Side-chain swaps in a minibinder against an Amycolatopsis protein

The starting design is a 73-residue, three-helix minibinder modelled against a carboxymuconolactone decarboxylase family protein from Amycolatopsis. The structures and all effects on binding described here are computed, not measured.

Target sequence: MSQRISLNRRAPGLLKQLIELNNSIKKVAAEAGLDQRLLELLKIRTSQLNGCAFCLDMHVREAMESGETHKRIYLLSAWRDANVYTDQERSALALADAMTRLSETQDVADEVYEEALAHLTEDQYTAVGWAVTVMNAFNRLNVTSHTPVPE

Starting binder: DDEEALAYVLFLVERFLRNIESYSDDAFDELVEELFKIADDTDDEELAAYIDYAVTQMMQMFDDFNERRRRRQ

A model of the two together, with the target as the first chain:
């Protein structure tokens, strides 16, 4: 892969602010009673959809450190057909998929929205939406910059 | 040379991890700028990748630490 200017290294203050926002979202999620394992699952899934290897590597490591299983991780690319996720997890994954594919669909379908609120409180739904949004931002920065994956 | 650069990077990261409570915002920002300069200047892709990963983790840790400190004040 060709070497590129790193958007993160060129603007470390902007990266710091984005990471601070991410940490604030984790706090909002915790206050809403949202399982941290679900947030990591959404970060992994979003990174799969955007093809961000750097982000995938990081968030799989973090998920494993938090007790996530190999099976749930390697089935995530086929989550719609897999029976290892709760209804809450499935509704959040559907939302993350829809939000990440906005340039393709130009919509988040009413069914996706309604199903999310059937299994998430309004505060939990809000935390999920912000977490997926910020994860997409990280994916864009790293994919654009060709950020290499560490050993 | 690449071995000296790696050793220096590991020293900087380890010093930060052991002394996080001693870092002001300005000192942390200077550390990040120094690490990123090493990443930009090196031909060693593994070192650059380590720095990118380490700085991301350090920023998360530093912010989390400062949030706890602010809430107690």
């Amino acid at each position: 892969m060709s070497q590129r200017i790193s958007l993160n290294r060129r603007a470390p203050g902007l990266l710091k602010q984005l990471i601070e926002l991410n940490n604030s979202i984790k706090k909002v999620a915790a206050e809403a009673g949202l399982d941290q394992r679900l947030l990591e699952l959404l970060k992994i899934r979003t990174s799969q959809l955007n093809g961000c290897a750097f982000c995938l590597d990081m968030h799989v490591r973090e998920a494993m450190e938090s007790g996530e299983t190999h099976k749930r991780i390697y089935l995530l690319s086929a989550w719609r057909d897999a029976n290892v996720y709760t209804d809450q997890e499935r509704s959040a994954l559907a939302l993350a998929d829809a939000m990440t594919r906005l340039s393709e669909t130009q919509d988040v379908a009413d069914e996706v929205y309604e199903e999310a609120l059937a299994h998430l409180t309004e505060d939990q739904y809000t935390a999920v939406g912000w977490a997926v949004t910020v994860m997409n931002a990280f994916n864009r920065l790293n994919v654009t910059s060709h950020t290499p994956v560490p050993e | 040379d690449d071995e000296e650069a790696l050793a220096y990077v590991l020293f900087l990261v380890e010093r930060f991890l052991r002394n996080i409570e001693s870092y002001s915002d300005d000192a942390f920002d200077e550390l990040v700028e120094e690490l990123f300069k090493i990443a930009d200047d090196t031909d060693d892709e593994e070192l650059a990748a380590y720095i990118d990963y380490a700085v991301t983790q350090m920023m998360q840790m530093f912010d989390d630490f400062n949030e706890r400190r602010r809430r107690r004040q």

The binder meets the target with its second and third helices. From the second, Phe36 rests against target Arg9, Pro12 and Leu15, while Asp29 and Asp40 form salt bridges with target Lys16 and Arg9. The third runs from the target's 147–151 loop, past its Phe54 and Met58, to its Ile19, Asn23 and Lys27. Each variant is built on the current lead, initially the starting design, and compared with it.

The first variant combines Phe36Asp with Met59Asp. Phe36 covers target Arg9, Pro12 and Leu15, and Met59 lies against target Leu15, Lys16 and Ile19. Predicted binding is far weaker, and the complex cannot be modelled with confidence. Putting carboxylates on this largely nonpolar patch probably costs both hydrophobic contact and their favorable hydration.

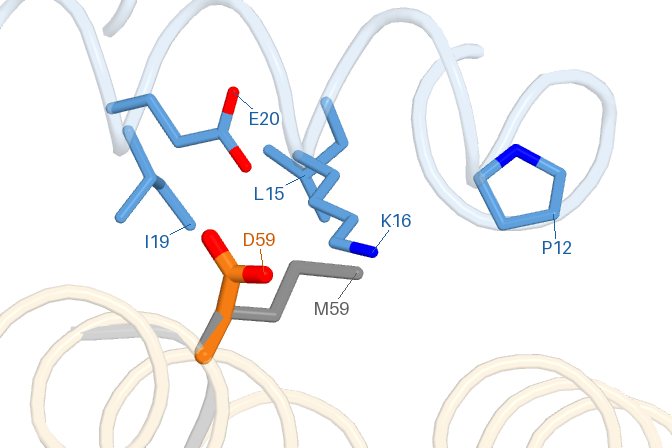
Met59Asp, laid onto the earlier design's pose near target Leu15, Lys16 and Ile19, with the old side chain gray, the new one orange and target residues blue. Each close-up shows one of several predicted models, with close polar atoms joined by dashes; the text goes by what most predictions agree on, which may be fewer bonds.

Next come Ala39Gly, Asp52Leu and Gln57Gly. Ala39 touches target Arg9, Asp52 forms a salt bridge with that arginine beside target Phe54 and Thr147, and Gln57 hydrogen-bonds to target Glu62. This is a much poorer predicted binder. Leu52 keeps only the Phe54 contact, and the glycines contribute little. The lost polar pairings may be responsible, as may glycine's tendency to loosen helices.

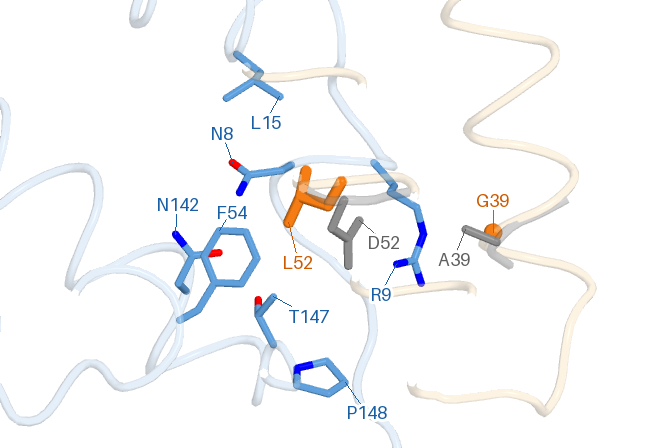
Asp52Leu and Ala39Gly near target Arg9, Phe54 and Thr147.

Phe36Ala and Ala49Leu alter the ring over target Pro12 and Leu15 and the methyl group against target Pro148 and Pro150. The pair is expected to hurt badly. No reliable binding geometry emerges, so one can only suspect a hollow at position 36, crowding at 49, or both.

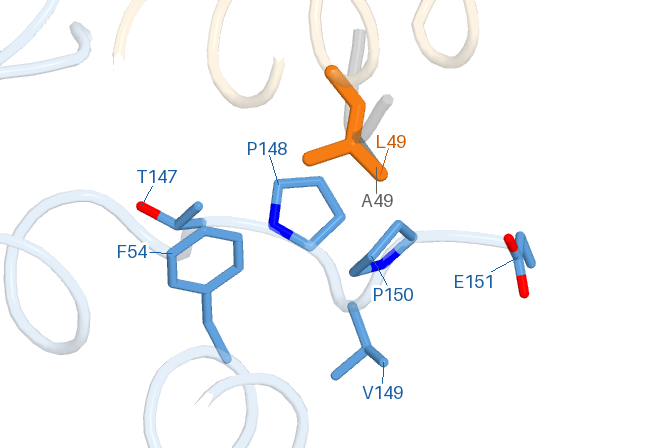
Ala49Leu beside target Pro148 and Pro150.

Another variant carries Phe36Tyr, Ala39Leu and Glu45Asp. Phe36 and Ala39 both contact target Arg9, and Glu45 grazes target Pro148. Predicted binding is far weaker, again without a trustworthy placement. The added hydroxyl and larger leucine may not fit around Arg9, though the swaps cannot be judged separately.

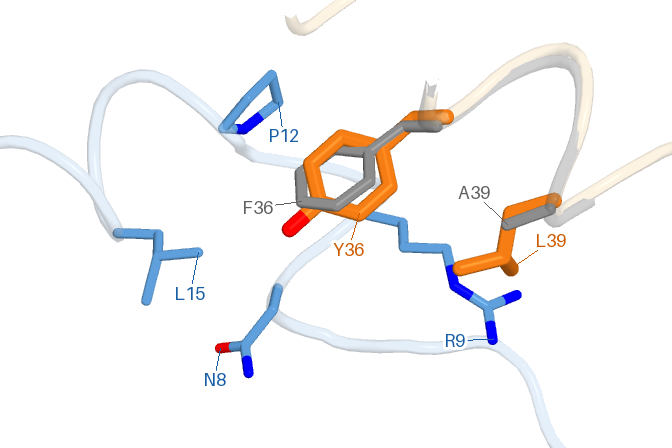
Phe36Tyr and Ala39Leu, laid onto the earlier design's pose near target Arg9, Pro12 and Leu15.

Glu45Ile and Thr56Ile change the glutamate skimming target Pro148 and a threonine touching target Met58. Predicted binding is stronger, and this variant becomes the current lead. Ile45 sits against target Gln3 and Pro148, Ile56 spans target Ile19, Phe54 and Met58, and binder Ala39 gains a backbone hydrogen bond to target Gln3. Both swaps put hydrocarbon where a polar group faced a greasy surface, which probably buries it more effectively.

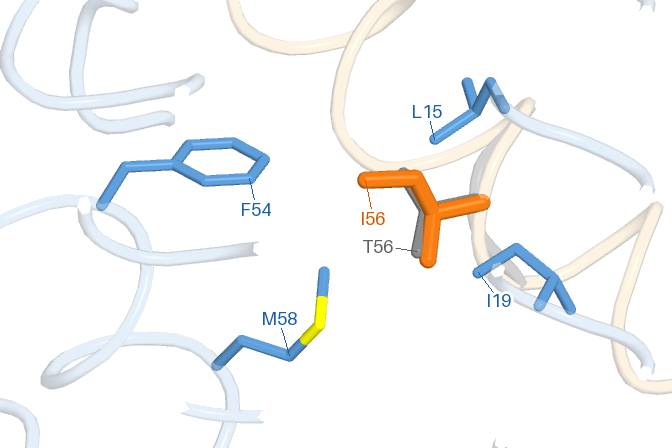
Thr56Ile among target Leu15, Ile19, Phe54 and Met58.

With both isoleucines in place, Phe36Ser, Ala48Leu and Gln60Thr are tried. Phe36 occupies its usual patch, Ala48 brushes target Gln3 and Arg9, and Gln60 contacts target Ile19 and makes a backbone hydrogen bond with target Asn23. The result is a poorer predicted binder. Ser36 retains only Arg9, and Thr60 scarcely reaches its former partners. Leu48 finds target Pro148, but apparently cannot make up for the shorter side chains elsewhere.

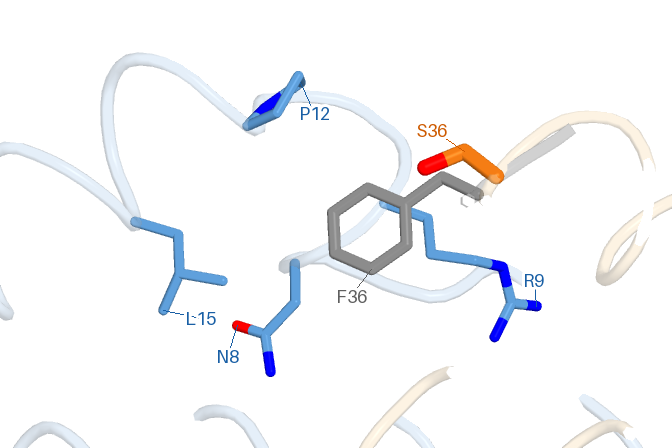
Phe36Ser near target Arg9, Pro12 and Leu15.

Glu33His, Ala39Tyr and Asp40Tyr all fall on the second helix. Glu33 lightly touches target Pro12, Ala39 makes backbone hydrogen bonds with target Gln3 and Arg9, and Asp40 pairs with Arg9. Predicted binding is much weaker. Tyr39 hydrogen-bonds to Arg9, but the salt bridge is gone, His33 has no lasting partner, and binder Phe36 leaves target Leu15. The bulky rings may keep the helix from seating closely.

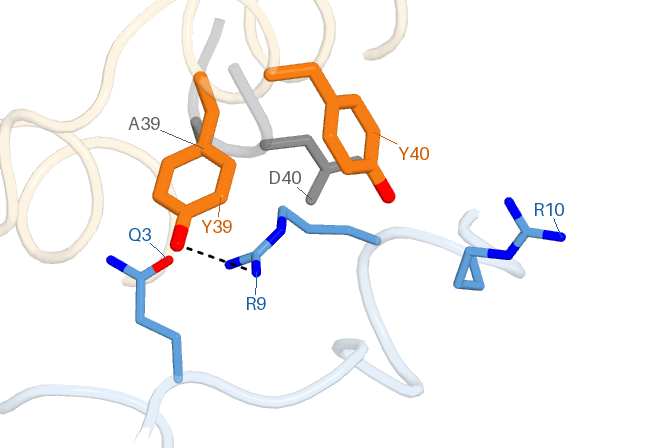
Ala39Tyr and Asp40Tyr near target Gln3, Arg9 and Arg10.

The next set is Phe28Trp, Met59Phe and Glu67Leu. Phe28 grazes target Lys16, Met59 lies along target Leu15, Lys16 and Ile19, and Glu67 forms a salt bridge with target Lys27. These swaps are expected to hurt. Trp28 makes fuller contact with Lys16, but Phe59 trades Leu15 for target Glu20, and Leu67 gives up the bridge. A rigid ring may follow this surface less well than methionine, and the lost charge pair could also matter.

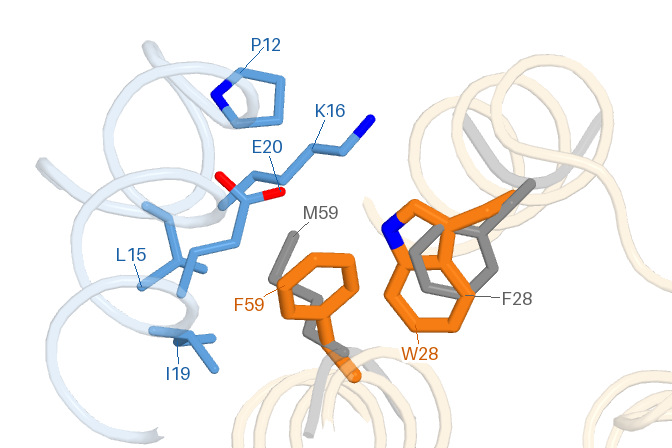
Met59Phe and Phe28Trp near target Leu15, Lys16, Ile19 and Glu20.

Glu33Ile, Phe36Glu and Tyr53Gln change both residues near target Pro12, plus the tyrosine lying against target Phe54, Met58, Arg61 and Pro150. The variant is a far poorer predicted binder. Ile33 finds no partner and Glu36 touches only target Arg9. Gln53 hydrogen-bonds to Arg61 and keeps Phe54 and Pro150, but loses Met58. Removing both aromatic rings likely leaves too much nonpolar surface uncovered.

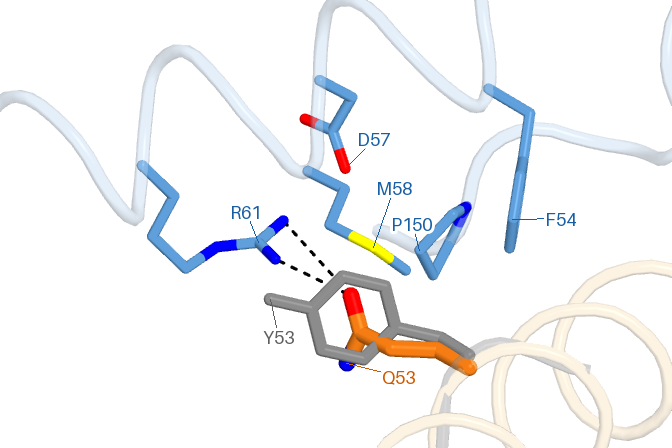
Tyr53Gln near target Phe54, Met58, Arg61 and Pro150.

Phe36Ile is then combined with Glu46Tyr and Ala49Ile. Phe36 reaches across to target Leu15, Glu46 sits near the like charge of target Glu151, and Ala49 meets target Pro148 and Pro150. Predicted binding is far weaker. Tyr46 hydrogen-bonds to Glu151 and Ile49 still touches both prolines, but Ile36 falls short of Leu15. Binder Asp52 and Tyr53 also lose target Thr147 and Arg61, respectively, suggesting that added bulk shifts the third helix.

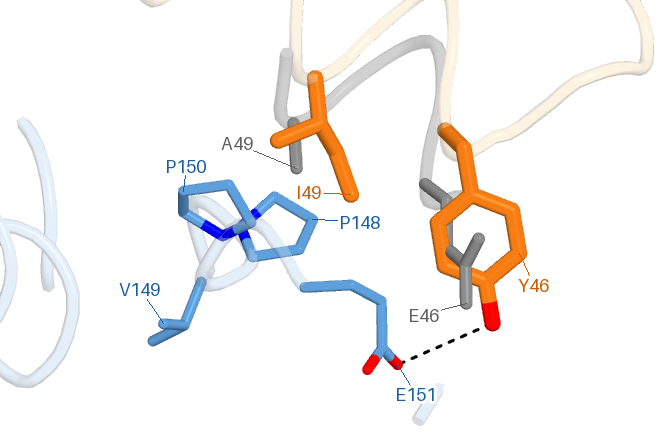
Ala49Ile and Glu46Tyr along target Pro148, Val149, Pro150 and Glu151.

Asp40Asn and Tyr53Trp modify a salt bridge to target Arg9 and the ring beside target Phe54 and Met58. Predicted binding is about the same, so the current lead stays. Asn40 still hydrogen-bonds to Arg9, and Trp53 keeps target Phe54 and Pro150 while losing Met58 and Arg61. A neutral hydrogen-bond partner and a different aromatic ring seem to be adequate substitutes, at least together.

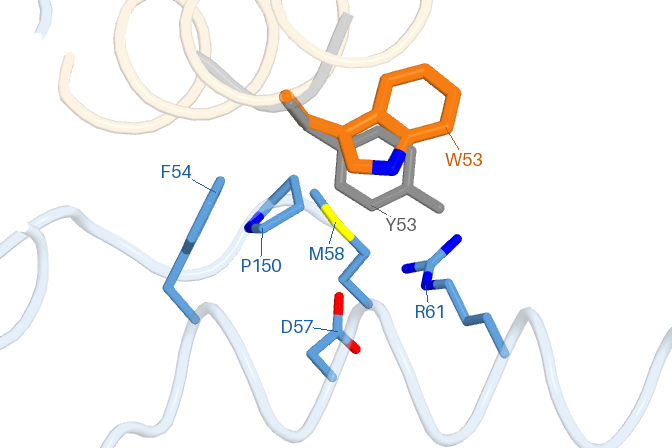
Tyr53Trp near target Phe54, Met58, Arg61 and Pro150.

Glu46Gln, Gln57Lys and Gln60Glu redistribute charge along the third helix. Glu46 is near target Glu151, Gln57 hydrogen-bonds to target Glu62, and Gln60 contacts target Ile19 and Asn23. This is a better predicted binder and becomes the current lead. Gln46 hydrogen-bonds to the backbone of target Val149 and Glu151, and Lys57 forms a salt bridge with Glu62. Glu60 keeps the old contacts, although its charge lies near Glu62. Relieving repulsion at the loop and adding a charge pair plausibly explain the gain, but no swap is tested alone.

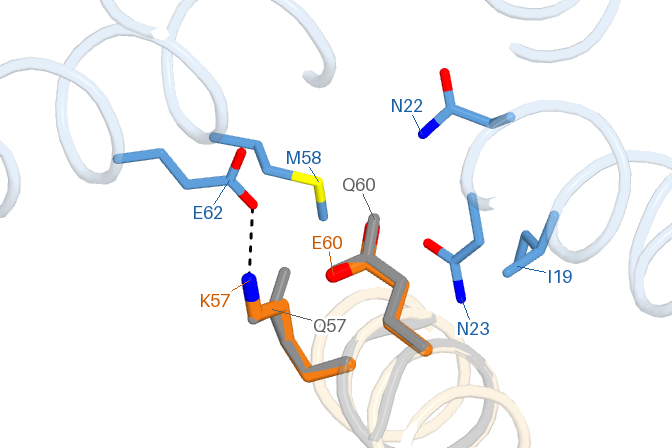
Gln60Glu and Gln57Lys near target Ile19, Asn23 and Glu62.

On this new background come Ala48Arg and Asp64Leu. Ala48 has only glancing contact with target Gln3, Arg9 and Pro148, as does Asp64 with target Asn23. Predicted binding is essentially unchanged. Leu64 rests on Asn23, and Arg48 hydrogen-bonds to Gln3 while approaching the positive Arg9. Binder Ala39, Thr42 and Ile45 all lose their hold on Gln3, so the arginine appears to exchange one set of interactions for another.

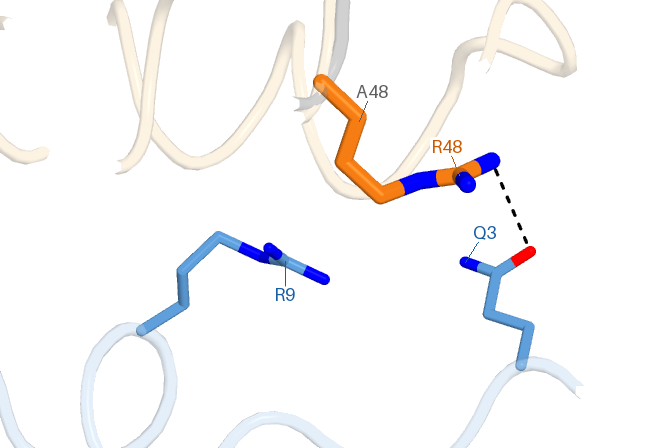
Ala48Arg beside target Gln3 and Arg9.

Asp2Asn, at a position away from the interface, is paired with Asp64Leu, where the aspartate skims target Asn23. The variant is neither a better nor a poorer predicted binder. Asn2 stays clear of the target and Leu64 again meets Asn23. A leucine against a polar amide probably offers little hydrophobic benefit.

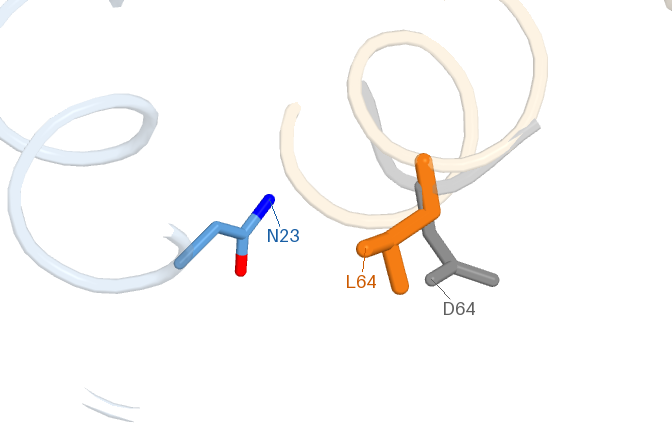
Asp64Leu beside target Asn23.

Glu33Trp, Asp40Trp and Ala48His introduce rings. In the current lead, Glu33 has no consistent partner, Asp40 pairs with target Arg9, and Ala48 lies just within reach of it. The combination is expected to hurt. Trp33 reaches target Pro12 and His48 touches Arg9, but Trp40 loses contact with the target. Binder Phe36 slips off target Leu15, and the backbone hydrogen bonds to target Gln3 disappear. As with tyrosine, a ring at 40 seems a poor replacement for a small polar partner.

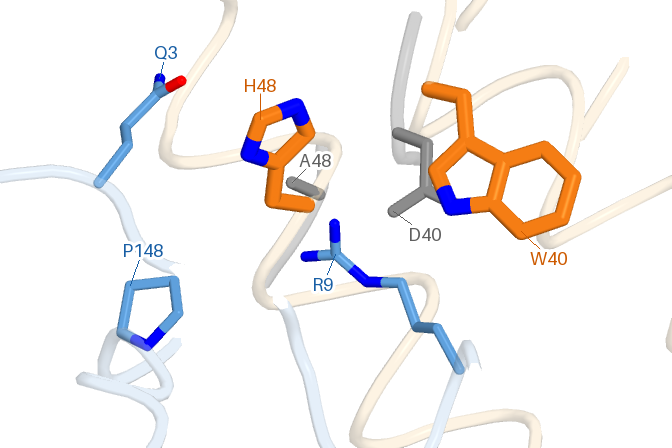
Ala48His and Asp40Trp near target Gln3, Arg9 and Pro148.

Ala48Arg, replacing the methyl near target Gln3 and Arg9, is tried with Asn66Val, whose asparagine does not engage the target. Predicted binding holds roughly level. Val66 makes no contact either, and Arg48 again takes over Gln3 from its binder neighbors, apparently an even trade.

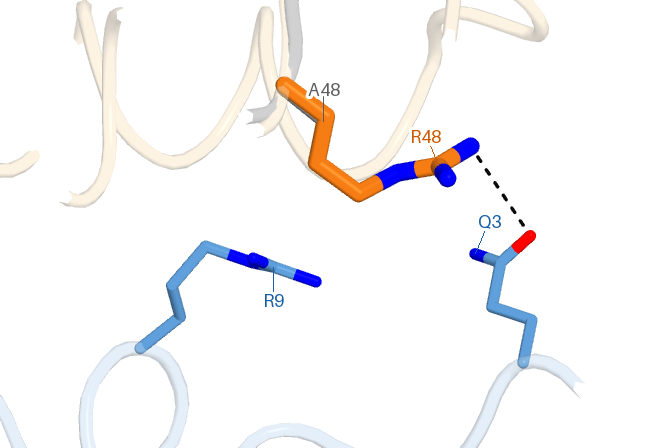
Ala48Arg next to target Gln3 and Arg9.

Arg15Asp reverses a first-helix charge that has no target partner, and Ala48Arg again lengthens the side chain bordering target Gln3. The pair is expected to make little difference. Asp15 remains outside the interface, while the hydrogen bond from Arg48 may be offset by displaced contacts and repulsion from target Arg9.

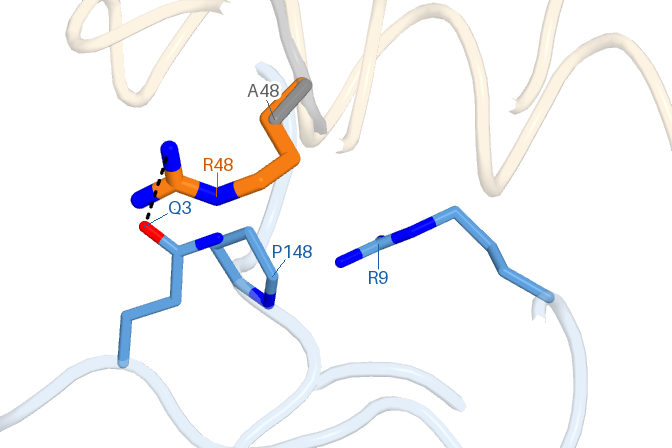
Ala48Arg near target Gln3, Arg9 and Pro148.

Asp1Ser and Lys37Asp, both at positions without regular target contact, accompany Ala48Arg at the edge of target Gln3 and Arg9. Predicted binding is about the same. Ser1 and Asp37 gain no partners, and Arg48 repeats its exchange at Gln3, again suggesting that a new contact is worth little if it displaces existing ones.

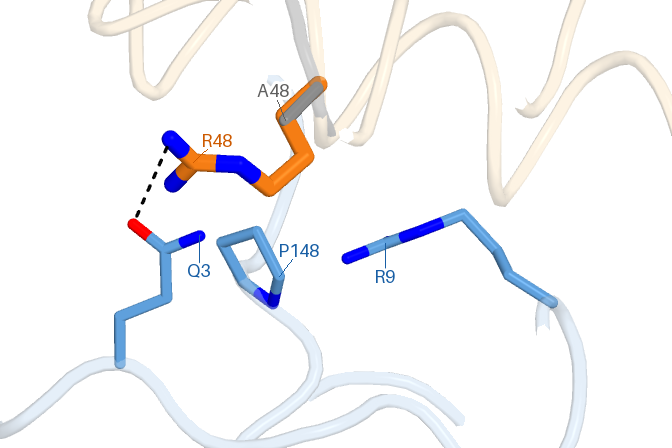
Ala48Arg with target Gln3, Arg9 and Pro148.

The best design overall carries Glu45Ile, Glu46Gln, Thr56Ile, Gln57Lys and Gln60Glu. It is a better predicted binder than the start, and its interface is modelled with confidence.

Final binder: DDEEALAYVLFLVERFLRNIESYSDDAFDELVEELFKIADDTDDIQLAAYIDYAVIKMMEMFDDFNERRRRRQ

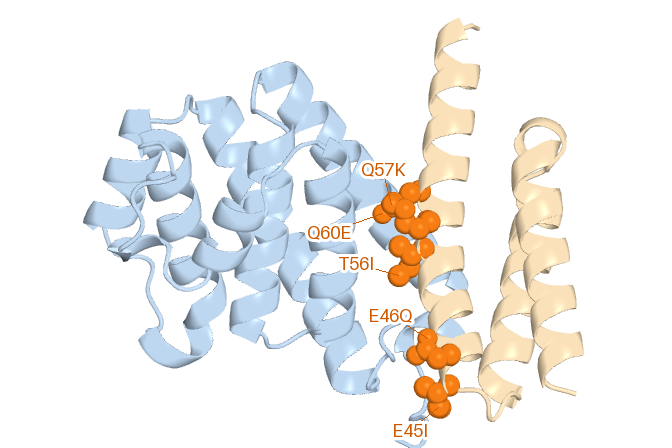
The whole final complex, with the target pale blue, the binder pale orange and side chains that differ from the start as orange spheres.

Against this target, the predictions favor a closely fitted hydrophobic center. In the binder, that means phenylalanine at 36 over target Pro12 and Leu15, methionine at 59 along target Leu15 and Ile19, isoleucine at 56 bridging target Ile19, Phe54 and Met58, and an aromatic ring at 53. Every variant that replaces Phe36 is predicted to bind more weakly, although each also carries other swaps. At the target's proline-rich loop, the favored arrangement is isoleucine at 45, neutral glutamine at 46 and a small alanine at 49.

Around this center, the predictions favor matched polar partners: binder Asp52 and an aspartate or asparagine at 40 for target Arg9, Lys57 for target Glu62, and Glu67 for target Lys27. They argue against acids on the hydrophobic patch, large side chains at 39, 40 or 49, and glycines at helical contact positions. Arginine at 48, leucine at 64 and the tested swaps away from the interface bring no clear predicted gain.